# Nanobody variants against a bacterial HicA-family toxin

The surface covered by the nanobody ran across two helices, adjoining strands and the connecting loops of its target, a bacterial addiction module toxin of the HicA family. It mixed charged side chains with small hydrophobic patches and exposed backbone.

Target sequence: MGLLSGLSYRDIARKLRVAGFEFDRTAKGSHEIWRNKLDGRRTTVPHHPGTLPEGTVRAIIRQAGLSVSEFIDL

Starting nanobody (VHH) sequence: EVQLVESGGGLVQPGGSLRLSCAASGFTFSDNLMSWVRQAPGKGLEWIGRISNRGYTGYNPSLKSLVTISRDNSKNTLYLQMNSLRAEDTATYYCATGTDPPNSQRVKYYWGQGTTVTVSS

Modelled complex:
Amino acid sequence: MGLLSGLSYRDIARKLRVAGFEFDRTAKGSHEIWRNKLDGRRTTVPHHPGTLPEGTVRAIIRQAGLSVSEFIDL
Amino acid sequence: EVQLVESGGGLVQPGGSLRLSCAASGFTFSDNLMSWVRQAPGKGLEWIGRISNRGYTGYNPSLKSLVTISRDNSKNTLYLQMNSLRAEDTATYYCATGTDPPNSQRVKYYWGQGTTVTVSS
């Protein structure tokens, strides 16, 4: 429910690195493309201050190929 | 020095099963997400799946029914169980991990030497 609230860019980036993702390049606006070379997936992460909306975090997780439970535990 | 050593490969008949092992050293195994990938002859790398340090798994959807990944953190060992093997599963199988070096934005990837599985009658 609110399990994905209160996460900042730094929190997301740390968890993605643990899952094997690394920064790849900057896209339009404040968005960054992150890639996992092991599985070939990519996910798009906004880089701005404050916490990310829960829906945005869910999209990041889905694109990364992770479950919510797995992501929270990272 | 990070080392990953796969074992358990060999010749199996179609429909057979095989369990591969990956012995890990040189890093804190229990803190790292581990992955299996494979490369069939003349093909690119194909991701099989991953297992988190706490045991959450994710699989390539095309392989999900045929494989199971597990780990034993007390033995620093990663496993891949494969069932119902077919000729197209002939490949070199690698375990892999990414580490997050201090003061770096890049993940450093480590691979084993691979163990070869041949599925043939």

Residues were numbered sequentially along each chain, not by an antibody scheme. All structures and outcomes described here were computed predictions, and none was checked in the laboratory.

In the starting model, the binder's CDR2 loop lay against target G65, S69, E70 and D73, while CDR3 reached target R17, G20, E22, K37 and L38. Binder L33 in CDR1 rested on target A19, and framework residues W47 and W111 met target L38. Each trial introduced mutations into the best binder so far, called the reference, and was compared with it.

Trial 1. The mutations were S to P at position 35, Y to P at position 56 and V to Y at position 107. S35 had grazed target L38, Y56 had covered target S69, E70 and D73, and V107 had lain against target R17 and E22. The modelled interface deteriorated, and the variant could not be placed reliably. Proline may have distorted the backbone, but no single mutation could be blamed.

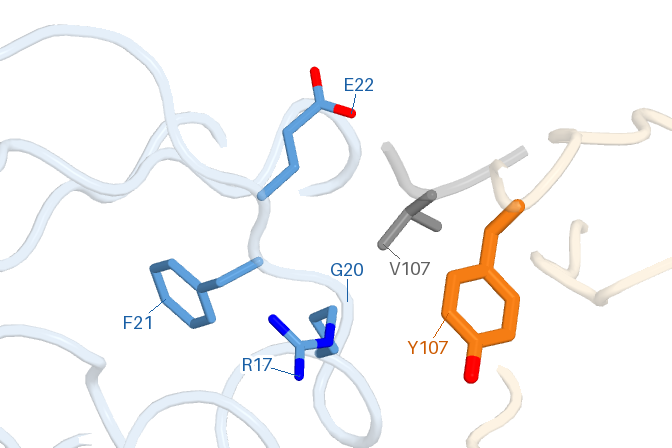
V to Y at position 107, overlaid on the reference pose, with the old side chain gray, the new one orange and target R17, G20, F21 and E22 blue. Throughout, dashed lines are the polar contacts of just the one model drawn; only those that persist from model to model count as bonds in the text.

Trial 2. V to T at position 107 altered a CDR3 residue that touched target R17 and E22 and hydrogen-bonded to E22 through its backbone. The modelled interface deteriorated, leaving no dependable pose. Since threonine resembles valine in shape but replaces a methyl with a hydroxyl, the site probably favored a nonpolar surface against the aliphatic parts of those target side chains.

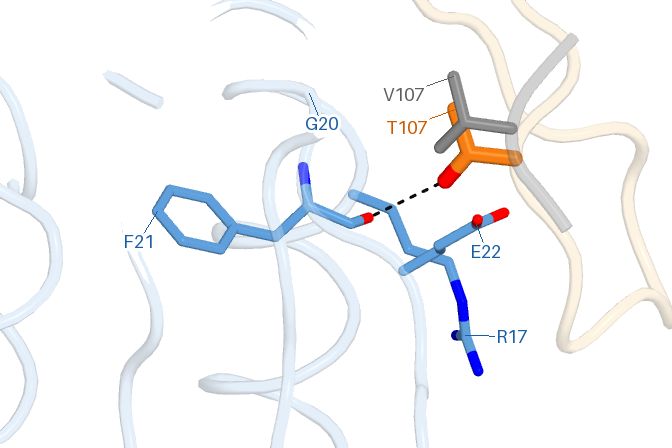
V to T at position 107, beside target R17, G20, F21 and E22.

Trial 3. S to Y at position 52 was paired with Y to W at position 109. S52 had brushed target E70, while Y109 had hydrogen-bonded to the backbone of target G20 and K37 and leaned on K37 and L38. With both mutations the modelled interface deteriorated, and its geometry became uncertain. Added bulk at either site, or loss of the Y109 hydroxyl, could have been responsible.

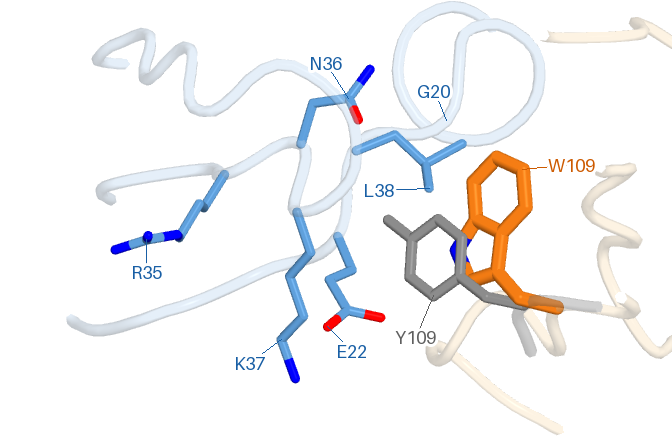
Y to W at position 109, among target G20, E22, K37 and L38.

Trial 4. Y to M at position 109 replaced the tyrosine that bonded to the target backbone at G20 and K37. The modelled interface held about level, and the reference was kept. Methionine touched target G20 and L38 without those bonds. The binder also lost D100 packing on target R17, along with the R106 salt bridge and V107 backbone bond to target E22. New contacts from binder L33 to target L74 and from binder V107 to target V18 may have compensated.

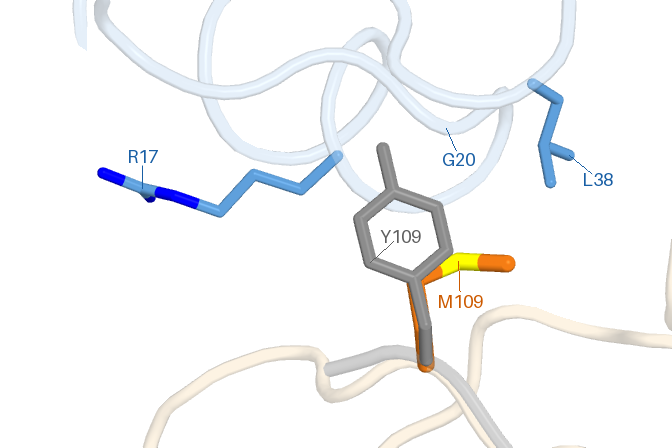
Y to M at position 109, with the old binder overlaid on the new pose near target R17, G20 and L38.

Trial 5. Q to N at position 105 shortened a CDR3 side chain that only skimmed target R17, E22 and F23. The modelled interface was essentially unchanged, and the mutation was not retained. Asparagine made no lasting contact, suggesting that the position contributed little in this reference.

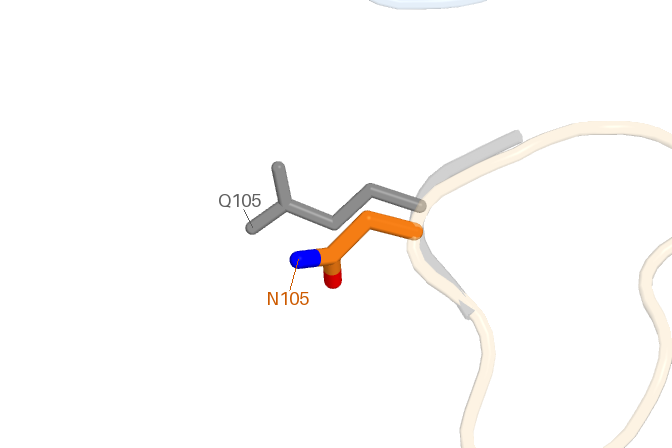
Q to N at position 105, with no target residue near enough to be drawn.

Trial 6. This trial combined S to D at position 35, S to Y at position 52 and R to Y at position 106. The serines had lightly touched target L38 and E70, respectively, and R106 had formed a salt bridge with target E22. The modelled interface deteriorated. No trustworthy pose emerged, so a charge near leucine, crowding at position 52 and removal of the arginine all remained possible causes.

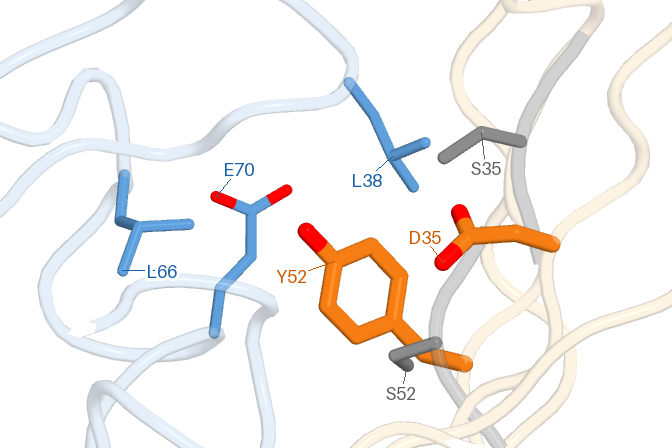
S to Y at position 52 and S to D at position 35, with target L38, L66 and E70.

Trial 7. CDR1 received L to D at position 33 and S to N at position 35, where the old residues had rested on target A19 and grazed target L38, respectively. The modelled interface deteriorated, and the binder's placement was unclear. A carboxylate beside a nonpolar patch would be costly to strip of water, although its effect was not separated from that of the asparagine.

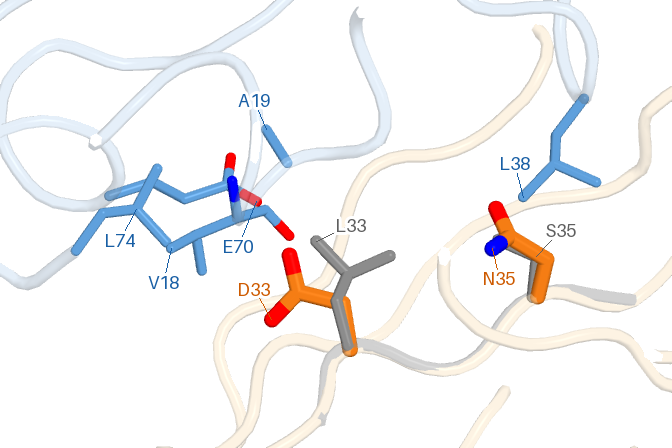
L to D at position 33 and S to N at position 35, overlaid on the reference pose near target V18, A19 and L38.

Trial 8. The mutations were S to R at position 35, Y to S at position 56 and V to Y at position 107. S35 had lain near target L38, Y56 on the target helix bearing E70 and D73, and V107 against target R17 and E22. Deterioration of the modelled interface followed, with no reliable contacts to inspect. Lost packing at position 56 or crowding at the other sites was plausible.

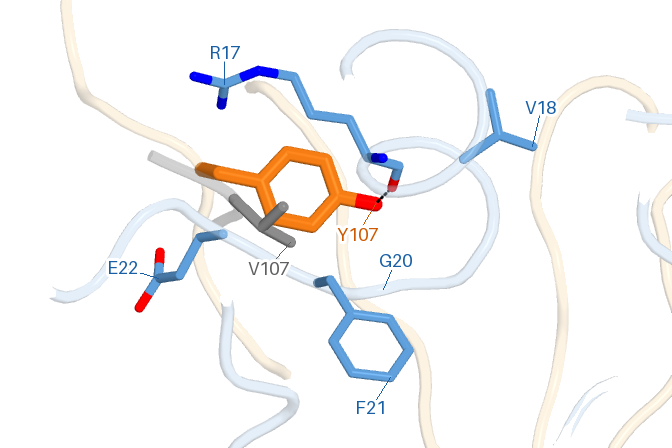
V to Y at position 107, near target R17, V18, G20 and E22.

Trial 9. Q to L at position 105 put a hydrophobic residue where glutamine had made glancing contact with target R17, E22 and F23. The modelled interface neither improved nor deteriorated appreciably, so the reference stood. Leucine scarcely reached target R17, which probably explained its small effect, and binder S52 gained a hydrogen bond to target D73.

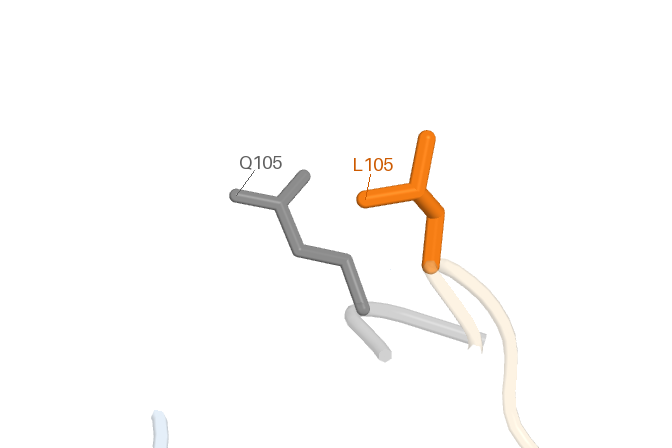
Q to L at position 105, with no target residue within drawing range.

Trial 10. L to V at position 33 accompanied Y to L at position 56. L33 had contacted target A19, and Y56 had covered target S69, E70 and D73. The modelled interface remained comparable, and neither mutation was carried forward. V33 met target V18 instead, while L56 covered the same residues as tyrosine, suggesting that other hydrophobic side chains could serve at both sites.

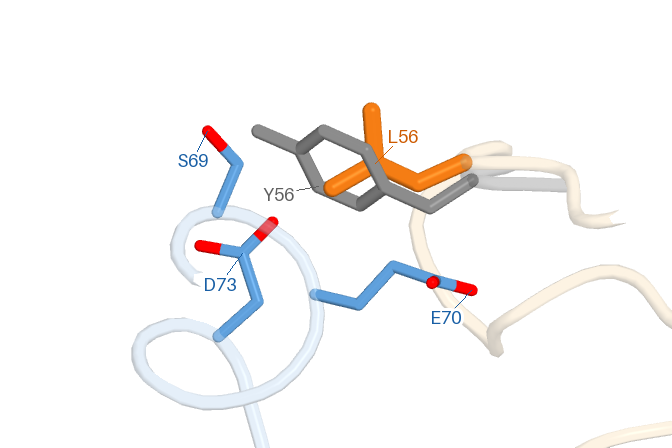
Y to L at position 56, against target S69, E70 and D73.

Trial 11. The variant carried S to G at position 35, R to P at position 54 and Y to H at position 109. S35 had brushed target L38, R54 had formed a salt bridge with target D73, and Y109 had bonded to target G20 and K37. The modelled interface deteriorated, and no convincing pose was found. Proline could not supply the charge pair, but the other mutations may also have contributed.

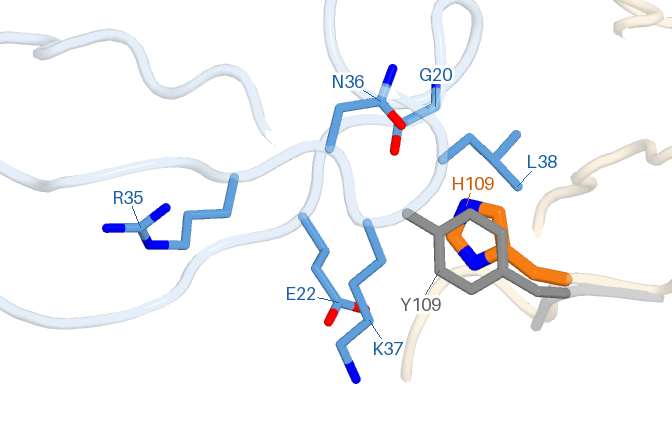
Y to H at position 109, overlaid on the reference pose near target G20, E22, K37 and L38.

Trial 12. R to S at position 106 removed the arginine paired with target E22. On this mutation alone, the modelled interface deteriorated and the pose became uncertain. The salt bridge had disappeared without penalty in trial 4, so arginine's length or overall charge may have mattered more than that particular pairing.

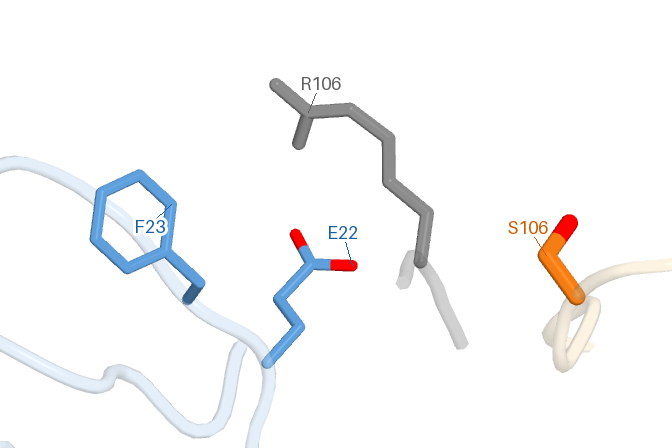
R to S at position 106, overlaid on the reference pose beside target E22 and F23.

Trial 13. D to P at position 100 replaced a CDR3 aspartate that lay against target R17 and formed a salt bridge with it. The modelled interface improved greatly, and this variant became the reference. Proline kept the packing without the charge pair, and the backbone of binder S104 gained a hydrogen bond to target R17. Because proline restricts backbone rotation, it may have held CDR3 in a shape suited to this surface.

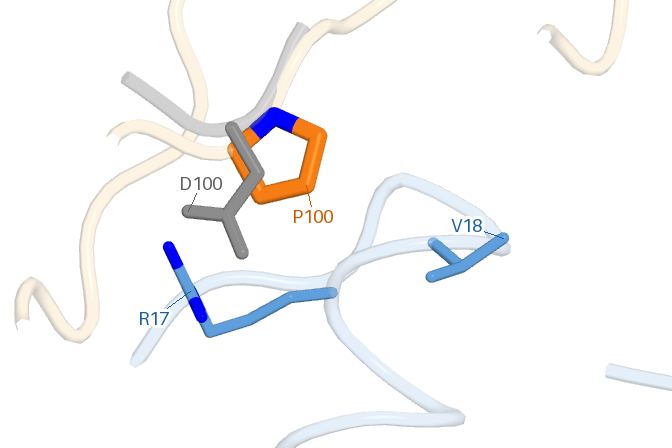
D to P at position 100, beside target R17 and V18.

Trial 14. A to V at position 96 enlarged a residue that had only just reached target L38. The modelled interface stayed about level, and alanine was retained. Valine packed against L38, and binder Y56 gained a hydrogen bond to target D73. Losses may have offset these gains: binder R54 no longer packed against target D73, and target R17 lost its bond to binder S104 and its contact with binder V107.

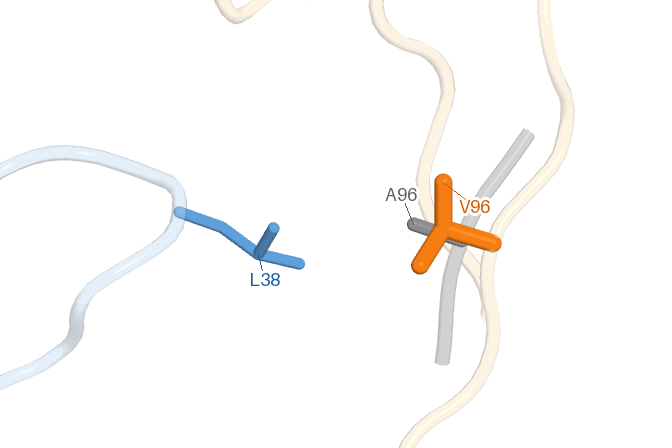
A to V at position 96, next to target L38.

Trial 15. Y to H at position 109, now made alone, replaced the ring that rested on target K37 and L38 and bonded to the backbone of G20 and K37. The modelled interface deteriorated sharply, with no credible pose. Shorter and more polar, histidine probably offered neither tyrosine's reach nor the hydrophobic packing that methionine had supplied in the earlier reference.

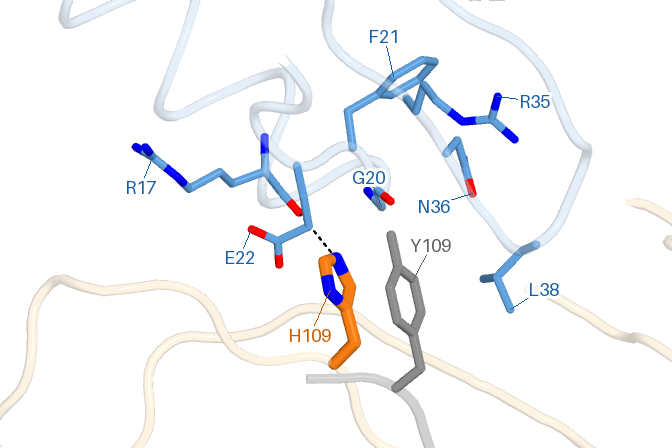
Y to H at position 109, among target G20, E22, N36 and L38.

Trial 16. P to Y at position 100 was combined with V to Y at position 107. P100 had touched target R17, and V107 had touched target R17, G20 and E22. The result was a large deterioration of the modelled interface. Both tyrosines kept that packing and hydrogen-bonded to R17, but the backbone bonds from binder position 107 to target E22 and from binder S104 to target R17 vanished. Losing proline's restraint or adding bulky rings may have disturbed the loop.

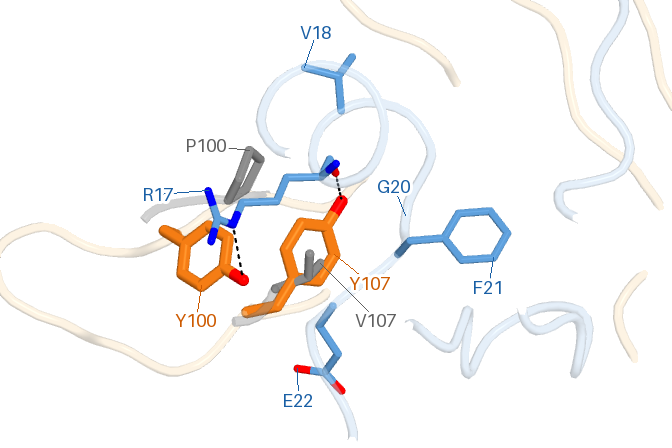
V to Y at position 107 and P to Y at position 100, with target R17, V18, G20 and E22.

Trial 17. L to M at position 33 came with Q to N at position 105. L33 had rested on target A19, while Q105 in this reference touched target W34 and shared a backbone-to-backbone hydrogen bond with target F23. The modelled interface improved, and both mutations entered the reference. Those contacts persisted and N105 added packing on F23, although binder R54 lost its packing on target D73. Asparagine, neutral in trial 5, may have helped once the loop lay against this strand, but methionine's share was unknown.

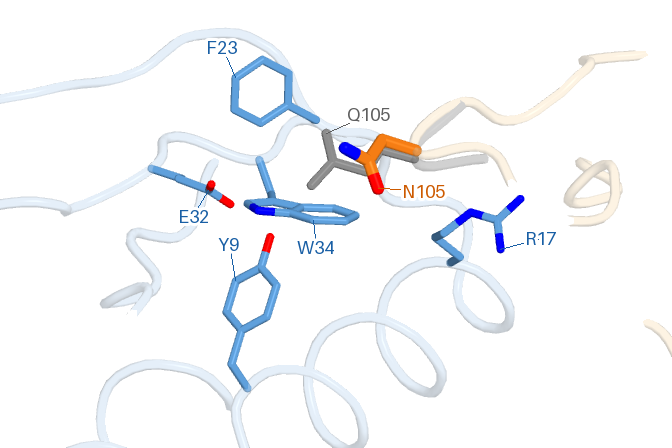
Q to N at position 105, near target R17, F23 and W34.

Trial 18. The mutations were M to L at position 33, S to G at position 52 and P to D at position 101. M33 had contacted target A19, S52 had lain against target E70, and the P101 backbone had bonded to target R17. The modelled interface improved, making this variant the reference. L33 still met A19, but G52 and D101 had no persistent target contact. Binder N105 lost its packing on target F23, and binder R106 lost a backbone bond to target R17. The contacts did not explain the gain.

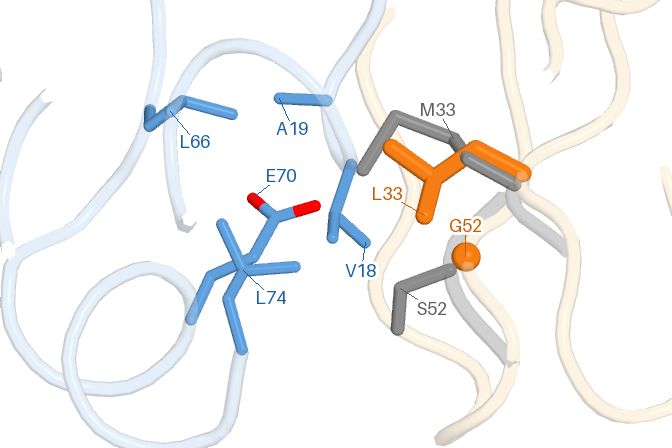
M to L at position 33 and S to G at position 52, with target V18, A19 and E70.

The variant from trial 18 was the best overall, with a confidently modelled interface that was greatly improved over the start. It carried S to G at position 52, D to P at position 100, P to D at position 101 and Q to N at position 105.

Final nanobody sequence: EVQLVESGGGLVQPGGSLRLSCAASGFTFSDNLMSWVRQAPGKGLEWIGRIGNRGYTGYNPSLKSLVTISRDNSKNTLYLQMNSLRAEDTATYYCATGTPDPNSNRVKYYWGQGTTVTVSS

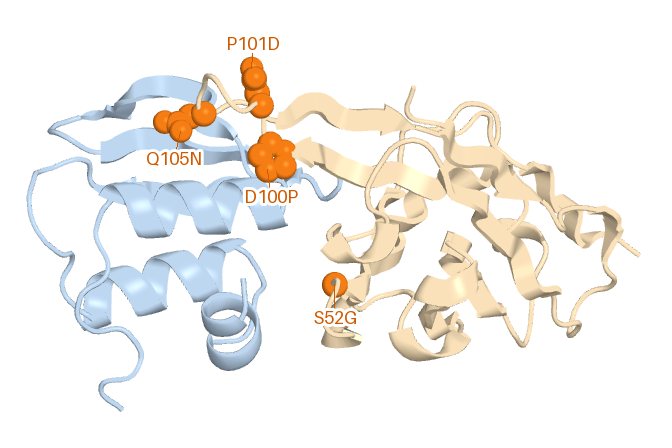
The whole final complex, with the target pale blue, the binder pale orange and side chains differing from the start as orange spheres.

The predictions favored a binder whose CDR3 lay along target R17 and the strand at E22 and F23. Proline at binder position 100, against target R17 and V18, gave the only gain traceable to a single mutation. The favored loop also had N105 and R106 bonding to the backbone of target F23, a compact nonpolar V107, and Y109 reaching the backbone of target G20 and K37.

Elsewhere, the preferred models kept a hydrophobic residue at binder position 33 near target V18 and A19, and tyrosine or leucine at position 56. Binder R50 and R54 paired with target E70 and D73, and binder W47 and W111 covered target L38, although none of these was varied alone. The predictions argued against serine at position 106, threonine at 107 and histidine at 109. Tyrosine at 52, 100 or 107 and replacements of S35 were also disfavored, but only as parts of combined mutations.